# An antibody at the strands and loops of Spt5

An arginine projects from a strand of the transcription elongation factor Spt5, offering an antibody both a positive charge and a long flank to lie against. Beside it are a hydrophobic patch and a loop where nonpolar and charged side chains sit together. All structures and binding effects described here come from computer prediction, and none from experiment.

Target sequence: MIVPIRVIIDREKIAMEYIEKEIKLRKLDISALLFLEDLKGYIFLEGEQEDINRAIYGAPHVRGIIKKPVDIKEIKRYLVKEKPSVELNIGDIIEILSGPFKGEKGRITRINEAKKELTIELLEAVVPIPLTISANIVRIVEKKKE

Starting antibody Fv: VH: QVQLQQSDAELVKPGASVKISCKASGYSYSWKDYHWVKQKPEQGLEWIGYILPLDGEIKYNEKFKGKATLTADKSSSTAYMQLNSLTSEDSAVYFCKMNTYGYWGQGTTLTVSS VL: DIVMTQSQKFMSTSLGNRVSVTCKASQNVDELLAWFQQKPGQSPKTLIYSASKRHSGVPDRFTGSGSGTDFTLTINNVQSEDLAEYFCQQYYEPPFTFGGGTKLEIK

Structure prediction before any mutation:
């Protein structure tokens, strides 16, 4: 099950670091830990409810748990990285070529050259959601203008 | 692009209640907090509270408990603030905004005339 | 409640100059501070979040700095359209309080 955790806005990564340490220390059955840049104030855990409760216990900046069920379709996922084949720059408009976001267009906001990953913001989404995706599954639609 | 459309200006009598609306243009933002802010002429900004449409979570500034009541309609992406027992001290411009530092609505002027 | 103080209520400058608007918190708020611009007759517009990060569409001449209790909004190369009132707001803990505002005039 996927459980949304309320976190103080702009403290999501600090909370995630603590929770990741707790998961490893206690060997909890948590399969995913996710932050979406355009859904600030949330982190998402996938696993057993009891283990999720243990993972967040005492974590800094956690405000609570959203008790309502989360449909996996409400949470978009990015795909596994592949080697990039085209030089990409911050500000370029790209189209995603595979995975659950196939056909979506986004603007590059960050490039992680070491991992060959891009952070993009979807242009046509209801809420601008930052995604981290492989540079290998995109194509340039529009180069950054001045 | 997100636009927050607030209801029109209101002129009301002391002791009355008013309900101000704030709607996200063409989109649903049930996962976003809707914040309310008061601005009196020549005075600063005061934070009233927020509501999360997703689960109905509400947080009030203690100064506005009993004065303001926050509600939301998740299906229409509309947040509401009801102000009760109006006095001249409630005359102000009221803004909604999406999340703590997101987009602002255009404001709703409330005039309480005695 | 955390009190946000903008000690300069009014500031005056000339086109092209650099100005700094200050904001002080009564207690530590980390980097959880935003800056807003309100032009006459308009609603506020978000300029800066997380003390130093520009909101979408905000010109590079607006920069934010500071952490903890002392924060600065710097406007480089002031333009005529920068005539406005500037507010800080902490979002470290409720109530999310605002500074009293600083009105920038351009001579």
């Amino acid at each position: 099950m996927i459980v949304p955790i309320r976190v103080i806005i702009d403290r999501e990564k600090i909370a995630m670091e603590y929770i990741e340490k707790e998961i490893k220390l206690r060997k909890l059955d948590i399969s995913a830990l996710l932050f979406l840049e355009d859904l600030k104030g949330y982190i998402f855990l996938e696993g057993e409810q009891e283990d999720i409760n243990r993972a967040i216990y005492g974590a800094p900046h956690v405000r609570g748990i959203i008790k309502k069920p989360v449909d996996i379709k409400e949470i978009k996922r990015y795909l596994v990285k592949e080697k990039p084949s085209v030089e990409l720059n911050i500000g370029d408009i790209i189209e995603i070529l595979s995975g659950p976001f196939k056909g979506e267009k986004g603007r590059i906001t960050r490039i992680n050259e070491a991992k060959k990953e891009l952070t993009i913001e979807l242009l046509e989404a209801v809420v601008p959601i930052p995604l981290t995706i492989s540079a290998n599954i995109v194509r340039i639609v529009e180069k950054k203008k001045e | 692009q997100v636009q927050l459309q607030q209801s029109d200006a209101e002129l009301v009598k002391p002791g009355a209640s008013v309900k101000i609306s704030c709607k996200a243009s063409g989109y649903s933002y049930s996962w976003k907090d809707y914040h309310w802010v008061k601005q009196k002429p020549e005075q600063g900004l005061e934070w009233i509270g927020y509501i999360l449409p997703l689960d109905g979570e509400i947080k009030y500034n203690e100064k506005f408990k009993g004065k303001a009541t926050l509600t939301a309609d998740k299906s229409s992406s509309t947040a509401y603030m009801q102000l009760n027992s109006l006095t001249s001290e409630d005359s102000a411009v009221y803004f909604c905004k999406m999340n703590t530092y997101g987009y602002w609505g255009q404001g709703t002027t409330l005039t309480v005339s005695s | 409640d955390i009190v946000m103080t903008q000690s300069q209520k009014f500031m005056s400058t000339s086109l092209g100059n650099r100005v700094s608007v200050t904001c002080k918190a009564s207690q530590n708020v980390d980097e959880l501070l935003a800056w807003f611009q309100q032009k006459p007759g308009q609603s506020p517009k978000t300029l800066i979040y997380s003390a130093s990060k520009r909101h979408s569409g905000v010109p590079d001449r607006f920069t934010g700095s500071g952490s903890g209790t002392d924060f600065t909004l710097t406007i480089n190369n002031v333009q005529s359209e920068d005539l406005a009132e500037y507010f800080c707001q902490q979002y470290y803990e409720p109530p999310f309080t605002f500074g009293g505002g600083t009105k920038l005039e351009i001579k």

Numbering runs sequentially along each chain. Antibody residues are marked HC (heavy chain) or LC (light chain), and unmarked residues belong to Spt5.

The arginine is R6. In the starting model it forms salt bridges with HC D33 and HC E57, while HC L52 lies against it. HC W31 rests on P4, L39, Y42, F44 and V70. HC CDR3 and the light chain meet the loop from I8 to R11. Each variant is built from the current lead, initially this design, and compared with it.

## The heavy chain around R6 and R63

With HC Y27I, HC L52I and HC Y101P, predicted affinity is lower. In the lead, HC Y27 has no lasting contact, HC L52 covers R6, and HC Y101, in CDR3, lies on I9 and D10 and hydrogen-bonds to the latter. Proline cannot make that side-chain bond and restricts the backbone, but the variant has no reliable pose from which to assign a cause.

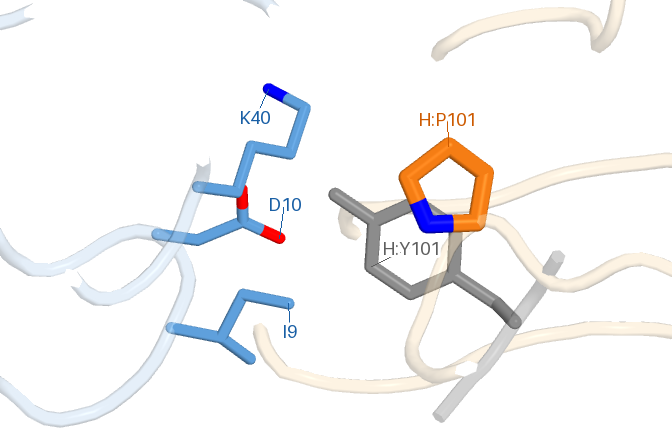
HC Y101P, laid onto the lead's pose near I9, D10 and K40, with the old side chain gray, the new one orange and target residues blue. Only one of the repeated predictions is pictured each time, with dashes for its possible hydrogen bonds; the text counts only contacts that most of the models share.

The combination of HC Y29F, HC N99R and LC F96Y is disfavored by the calculation. Of the original residues, only HC N99 reaches the target, grazing I9. A long cation may be hard to accommodate there, although the new complex is too uncertain to show it.

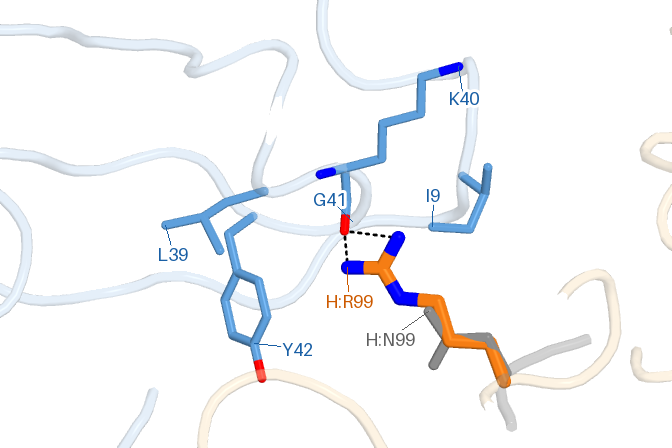
HC N99R near I9, L39, K40 and Y42.

HC Y29R, HC Y50H and HC N99D are together predicted to be neutral. In CDR2, HC Y50 lies against R63 and hydrogen-bonds to it, whereas the shorter histidine only brushes R6 and R63. HC D99 loses the faint contact with I9, and HC R29 stays unengaged. The bond to R63 appears dispensable in this combination, and the lead is unchanged.

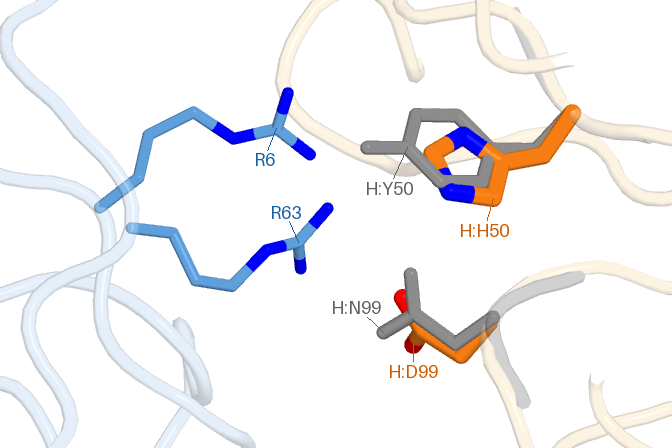
HC Y50H and HC N99D with R6 and R63, the old binder laid onto the new pose.

## The rim of the I8 to R11 loop

A variant carrying HC Y101V, LC L32Y and LC Y92F comes out behind in the prediction. Valine removes the hydroxyl that bonds to D10, a ring replaces the CDR1 leucine lying on R11, and LC Y92, at the edge of I8, loses its hydroxyl. With no dependable pose, the effects cannot be separated.

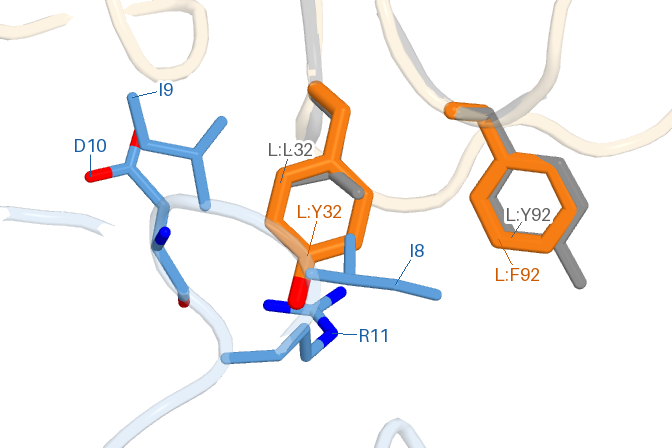
LC L32Y and LC Y92F, laid onto the lead's pose beside I8, I9, D10 and R11.

Predicted affinity also falls with HC Y27F, HC Y50I and HC T100V. Each edit removes a hydroxyl, but only that of HC Y50 has a target partner, R63. HC T100 merely skims I9. The binding mode is unresolved, and since histidine at HC 50 gives up the same bond without a net penalty, that loss is an incomplete explanation.

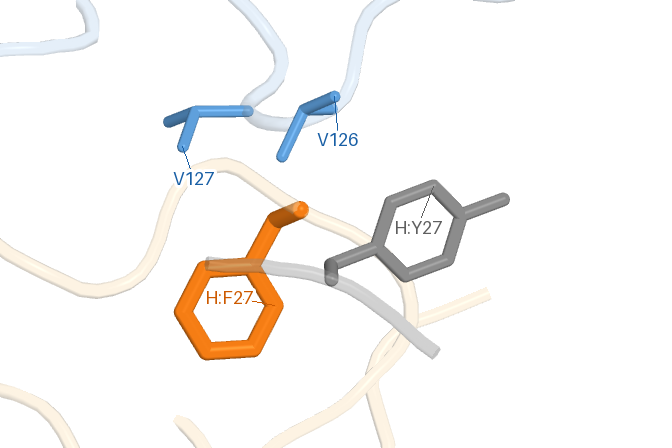
HC Y27F, laid onto the lead's pose with V126 and V127.

For HC Y27F, LC L32Y and LC S50T, the calculation finds no appreciable change, and the lead stays. The antibody shifts: LC Y32 meets I8 and hydrogen-bonds to H61, LC T50 also reaches I8, and HC F27 grazes R77. LC Y49 takes over hydrogen bonding to D10 from HC Y101, while HC Y50 loses its bond to R63 and LC K53 approaches the like-charged R11. Gains and losses seem to cancel.

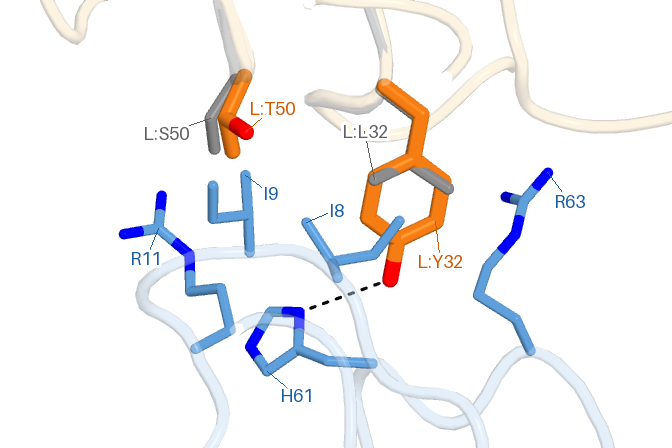
LC L32Y and LC S50T near I8, R11 and H61, the old binder laid onto the new pose.

HC L52M, HC L54R and LC Y49N are predicted to be deleterious as a set. The two CDR2 leucines sit on R6 and at the fringe of Y42 and I66, while the framework residue LC Y49 lightly touches D10. Arginine would bring positive charge near R6 and K68, a plausible cost, but no trustworthy pose confirms it.

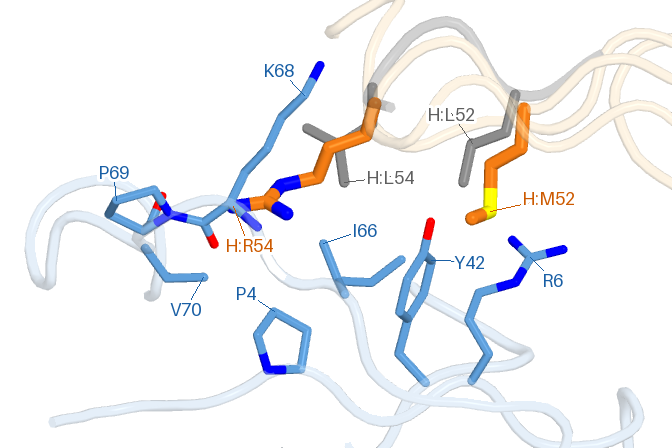
HC L54R and HC L52M, laid onto the lead's pose near R6, Y42, I66 and K68.

The calculation disfavors HC Y101L with LC E31K and LC L32R. In the lead, LC E31 forms a salt bridge with R11 and LC L32 lies against that arginine. Making both positive would be expected to repel it, and leucine at HC 101 cannot hydrogen-bond to D10. The variant's own contacts remain undetermined.

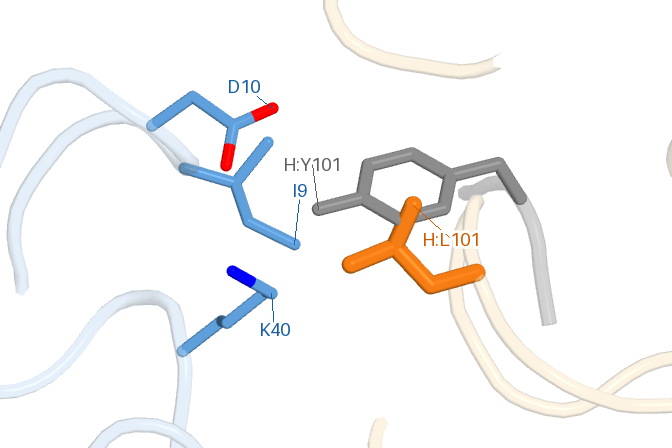
HC Y101L, laid onto the lead's pose beside I9, D10 and K40.

Predicted affinity is higher with HC N99D, LC L32V and LC Y49Q, and this variant becomes the current lead. The compact valine contacts I8 as well as R11, LC Y92 settles against I8, and LC S50 meets D10, although HC Y101 lets go of D10. HC D99 still only grazes I9, and LC Q49 has no persistent partner. A closer light-chain fit around I8 may explain the gain, but no edit is isolated.

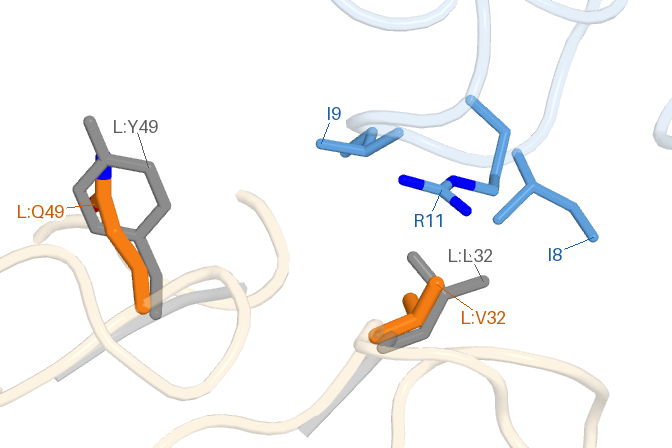
LC L32V and LC Y49Q near I8, I9 and R11, the old binder laid onto the new pose.

## The CDR3 loops facing I9 and D10

HC G26A, HC Y50S and HC Y101G leave predicted affinity about level, so the lead stands. Serine gives up R63, glycine gives up I9 and K40, and HC 26 remains out of contact. The pose moves, and LC Y91 and LC Y92 lose contacts with the target loop. HC D99 now lies on I9 and LC Q49 bonds to D10, perhaps in compensation. Neither heavy-chain tyrosine looks indispensable.

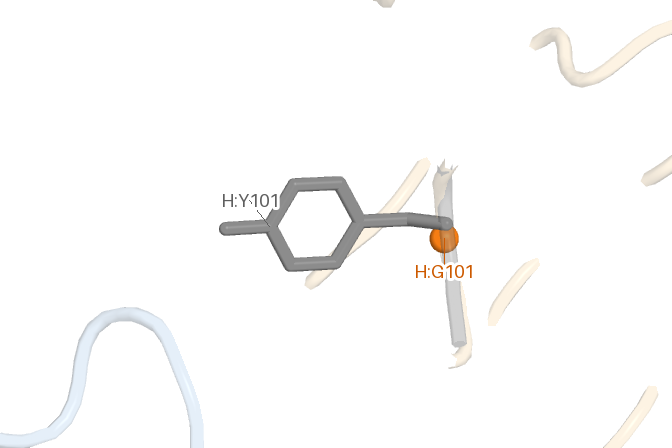
HC Y101G, with the old binder laid onto the new pose and no target residue close enough to draw.

With HC G26S, HC L52F and LC V32W, predicted affinity is far lower. Large rings replace the aliphatic side chains that meet R6 on one side and I8 and R11 on the other. Crowding is possible, but no credible pose emerges, and the earlier neutral variant with LC Y32 shows that a ring there can be accommodated.

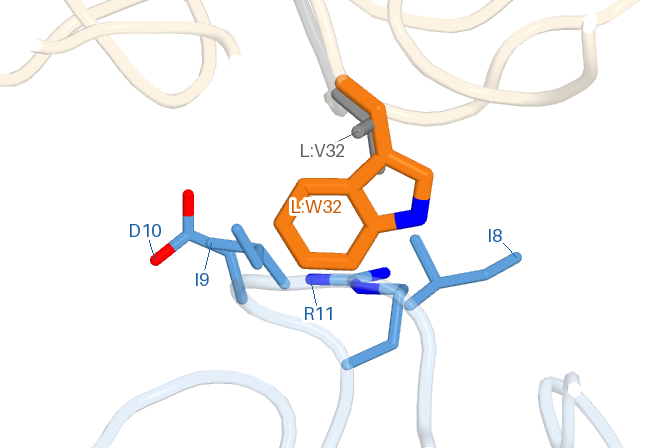
LC V32W, laid onto the lead's pose beside I8, I9, D10 and R11.

The set HC G26V, HC Y101R and LC Y91W comes out behind in the prediction. HC V26 finds no partner, and HC R101 abandons I9 and K40. LC Y91 lies on I9 and bonds to D10, whereas tryptophan only skims I8. LC S50 and LC K53 make new polar contacts with D10, but these apparently fail to offset the losses, which include the salt bridge from LC D30 to R11 and the bond from HC Y50 to R63.

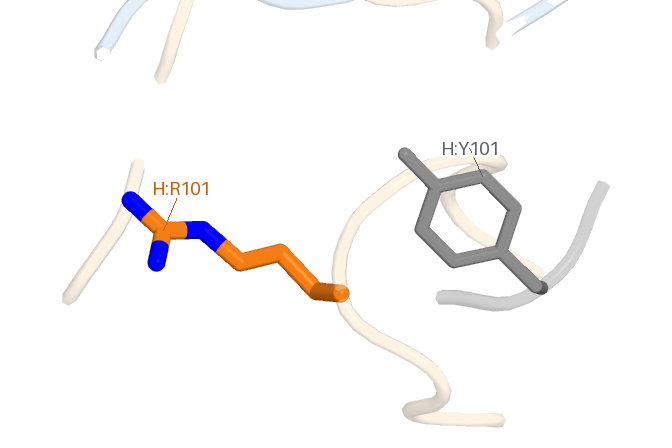
HC Y101R, with the old binder laid onto the new pose and no target residue within drawing range.

HC D99N, LC S50W and LC Y91E are strongly disfavored by the calculation. The first restores the original asparagine near I9. The others put a bulky ring where a small serine meets D10, and a carboxylate where tyrosine bonds to that acid. Crowding and repulsion are reasonable inferences, though the complex cannot be placed with confidence.

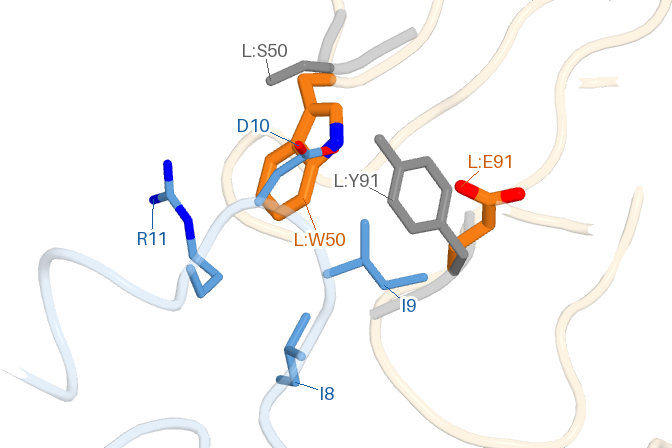
LC S50W and LC Y91E, laid onto the lead's pose near I8, I9, D10 and R11.

## The flanks at Y78 and H61

HC S28P, HC Y29F and LC Y92L are predicted to be beneficial and are carried forward. In CDR1, HC S28 only brushes R77, whereas proline rests on Y78, a pairing that suits its nonpolar ring. HC F29 makes no lasting contact, and LC L92 touches I8 and H61 more lightly than tyrosine does. LC D30 trades its salt bridge with R11 for a hydrogen bond to H61, LC V32 leaves R11, LC S50 bonds to D10, and HC D99 meets I9. The gain belongs to the group.

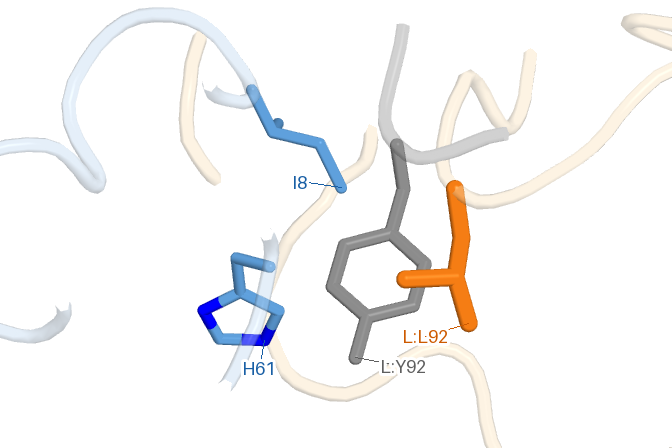
LC Y92L beside I8 and H61.

Against this new lead, LC D30E, LC E31K and LC Q49Y give lower predicted affinity. The longer acid at LC 30 loses the hydrogen bond to H61, and lysine cannot keep the salt bridge with R11. The restored LC Y49 has only slight contact with D10. Losing these polar pairings probably contributes, consistent with the earlier variant containing LC E31K.

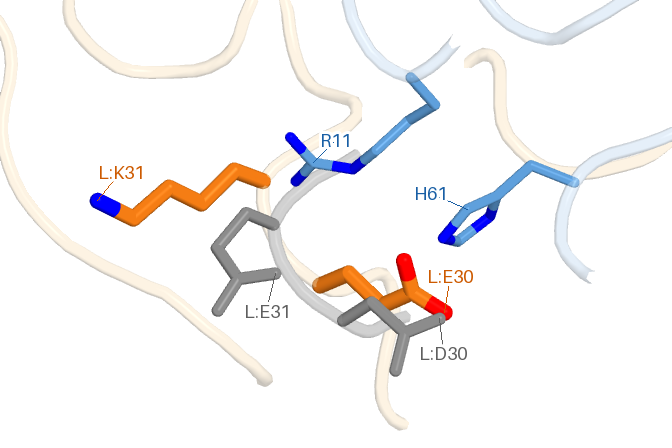
LC D30E and LC E31K with R11 and H61.

The calculation favors HC S30I, LC Y91T and LC F96Y, which together make the new lead. HC I30 has no stable partner, threonine gives up the contact that LC Y91 now makes with I8, and LC Y96 just reaches R63. LC S50 lies more closely against D10. These modest changes do not explain the improvement well.

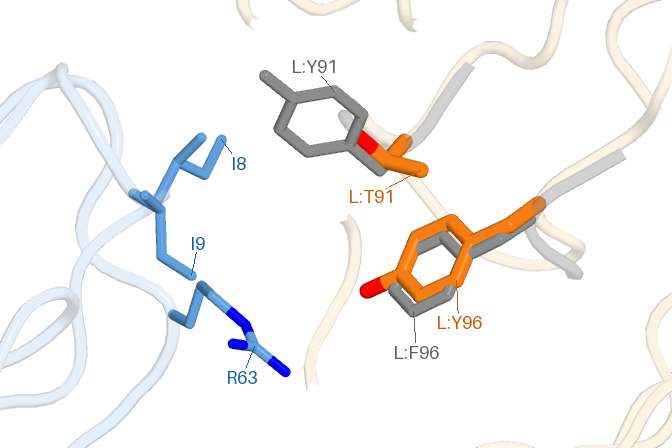
LC Y91T and LC F96Y with I8, I9 and R63.

HC P28E, HC Y50F and HC Y101D are predicted to be deleterious. Glutamate keeps little of proline's contact with Y78, and phenylalanine lacks the hydroxyl that bonds to R63. HC D101 still touches I9 but brings negative charge close to D10. Because an earlier variant tolerates losing both tyrosines, the lost ring contact and the new repulsion are the likelier costs.

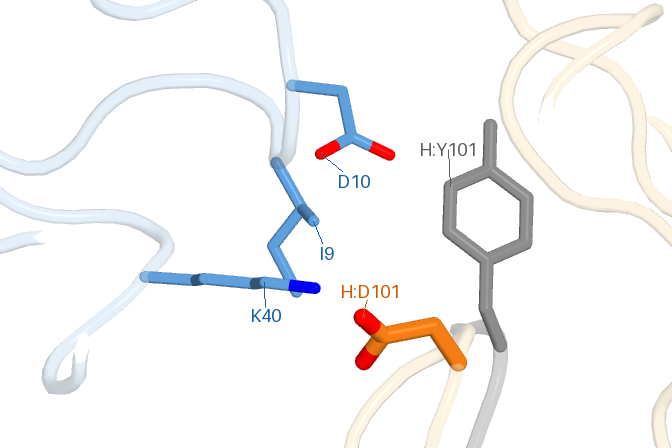
HC Y101D near I9, D10 and K40.

## The interface as a whole

The best design carries HC S28P, Y29F, S30I and N99D, with LC L32V, Y49Q, Y91T, Y92L and F96Y. Its predicted affinity is far higher than that of the start, and its modelled interface is moderately confident.

Best design: VH: QVQLQQSDAELVKPGASVKISCKASGYPFIWKDYHWVKQKPEQGLEWIGYILPLDGEIKYNEKFKGKATLTADKSSSTAYMQLNSLTSEDSAVYFCKMDTYGYWGQGTTLTVSS VL: DIVMTQSQKFMSTSLGNRVSVTCKASQNVDEVLAWFQQKPGQSPKTLIQSASKRHSGVPDRFTGSGSGTDFTLTINNVQSEDLAEYFCQQTLEPPYTFGGGTKLEIK

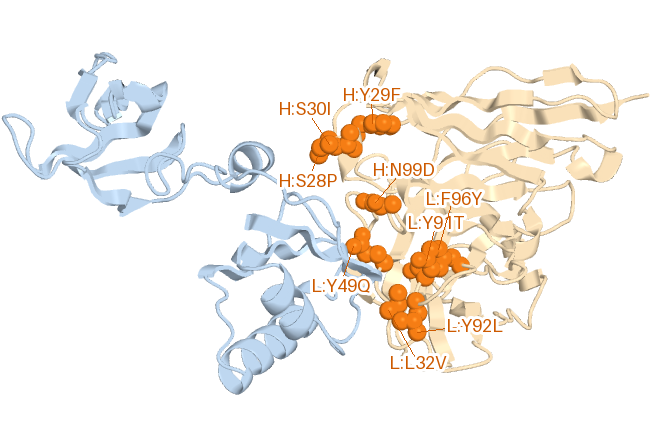
The whole final complex, with Spt5 pale blue, the antibody pale orange and side chains that differ from the start as orange spheres.

The predictions favor a large aromatic, HC W31, on the patch of P4, L39, Y42, F44 and I75, together with acids at HC 33 and HC 57 for R6. HC D33 also pairs with R63. These positions are never edited, so their importance is inferred from contacts alone. Nonpolar side chains complete this side: HC L52 on R6, HC L54 on I66 and HC P28 on Y78.

Along the target loop, the calculation favors a compact hydrophobe at LC 32 for I8, an acid at LC 31 for R11 and a short acid at LC 30 for H61. D10 is met by hydrogen-bond donors at LC 49 and LC 50 and by the positive LC K53. HC D99 and HC Y101 cover I9, though the latter, like HC Y50, can be lost in a neutral variant.

Since edits always come in groups, the cautions are provisional. The predictions argue against positive charge facing R11, acids at HC 101 or LC 91 near D10, tryptophan at LC 32, LC 50 or LC 91, and replacement of the leucine that lies on R6.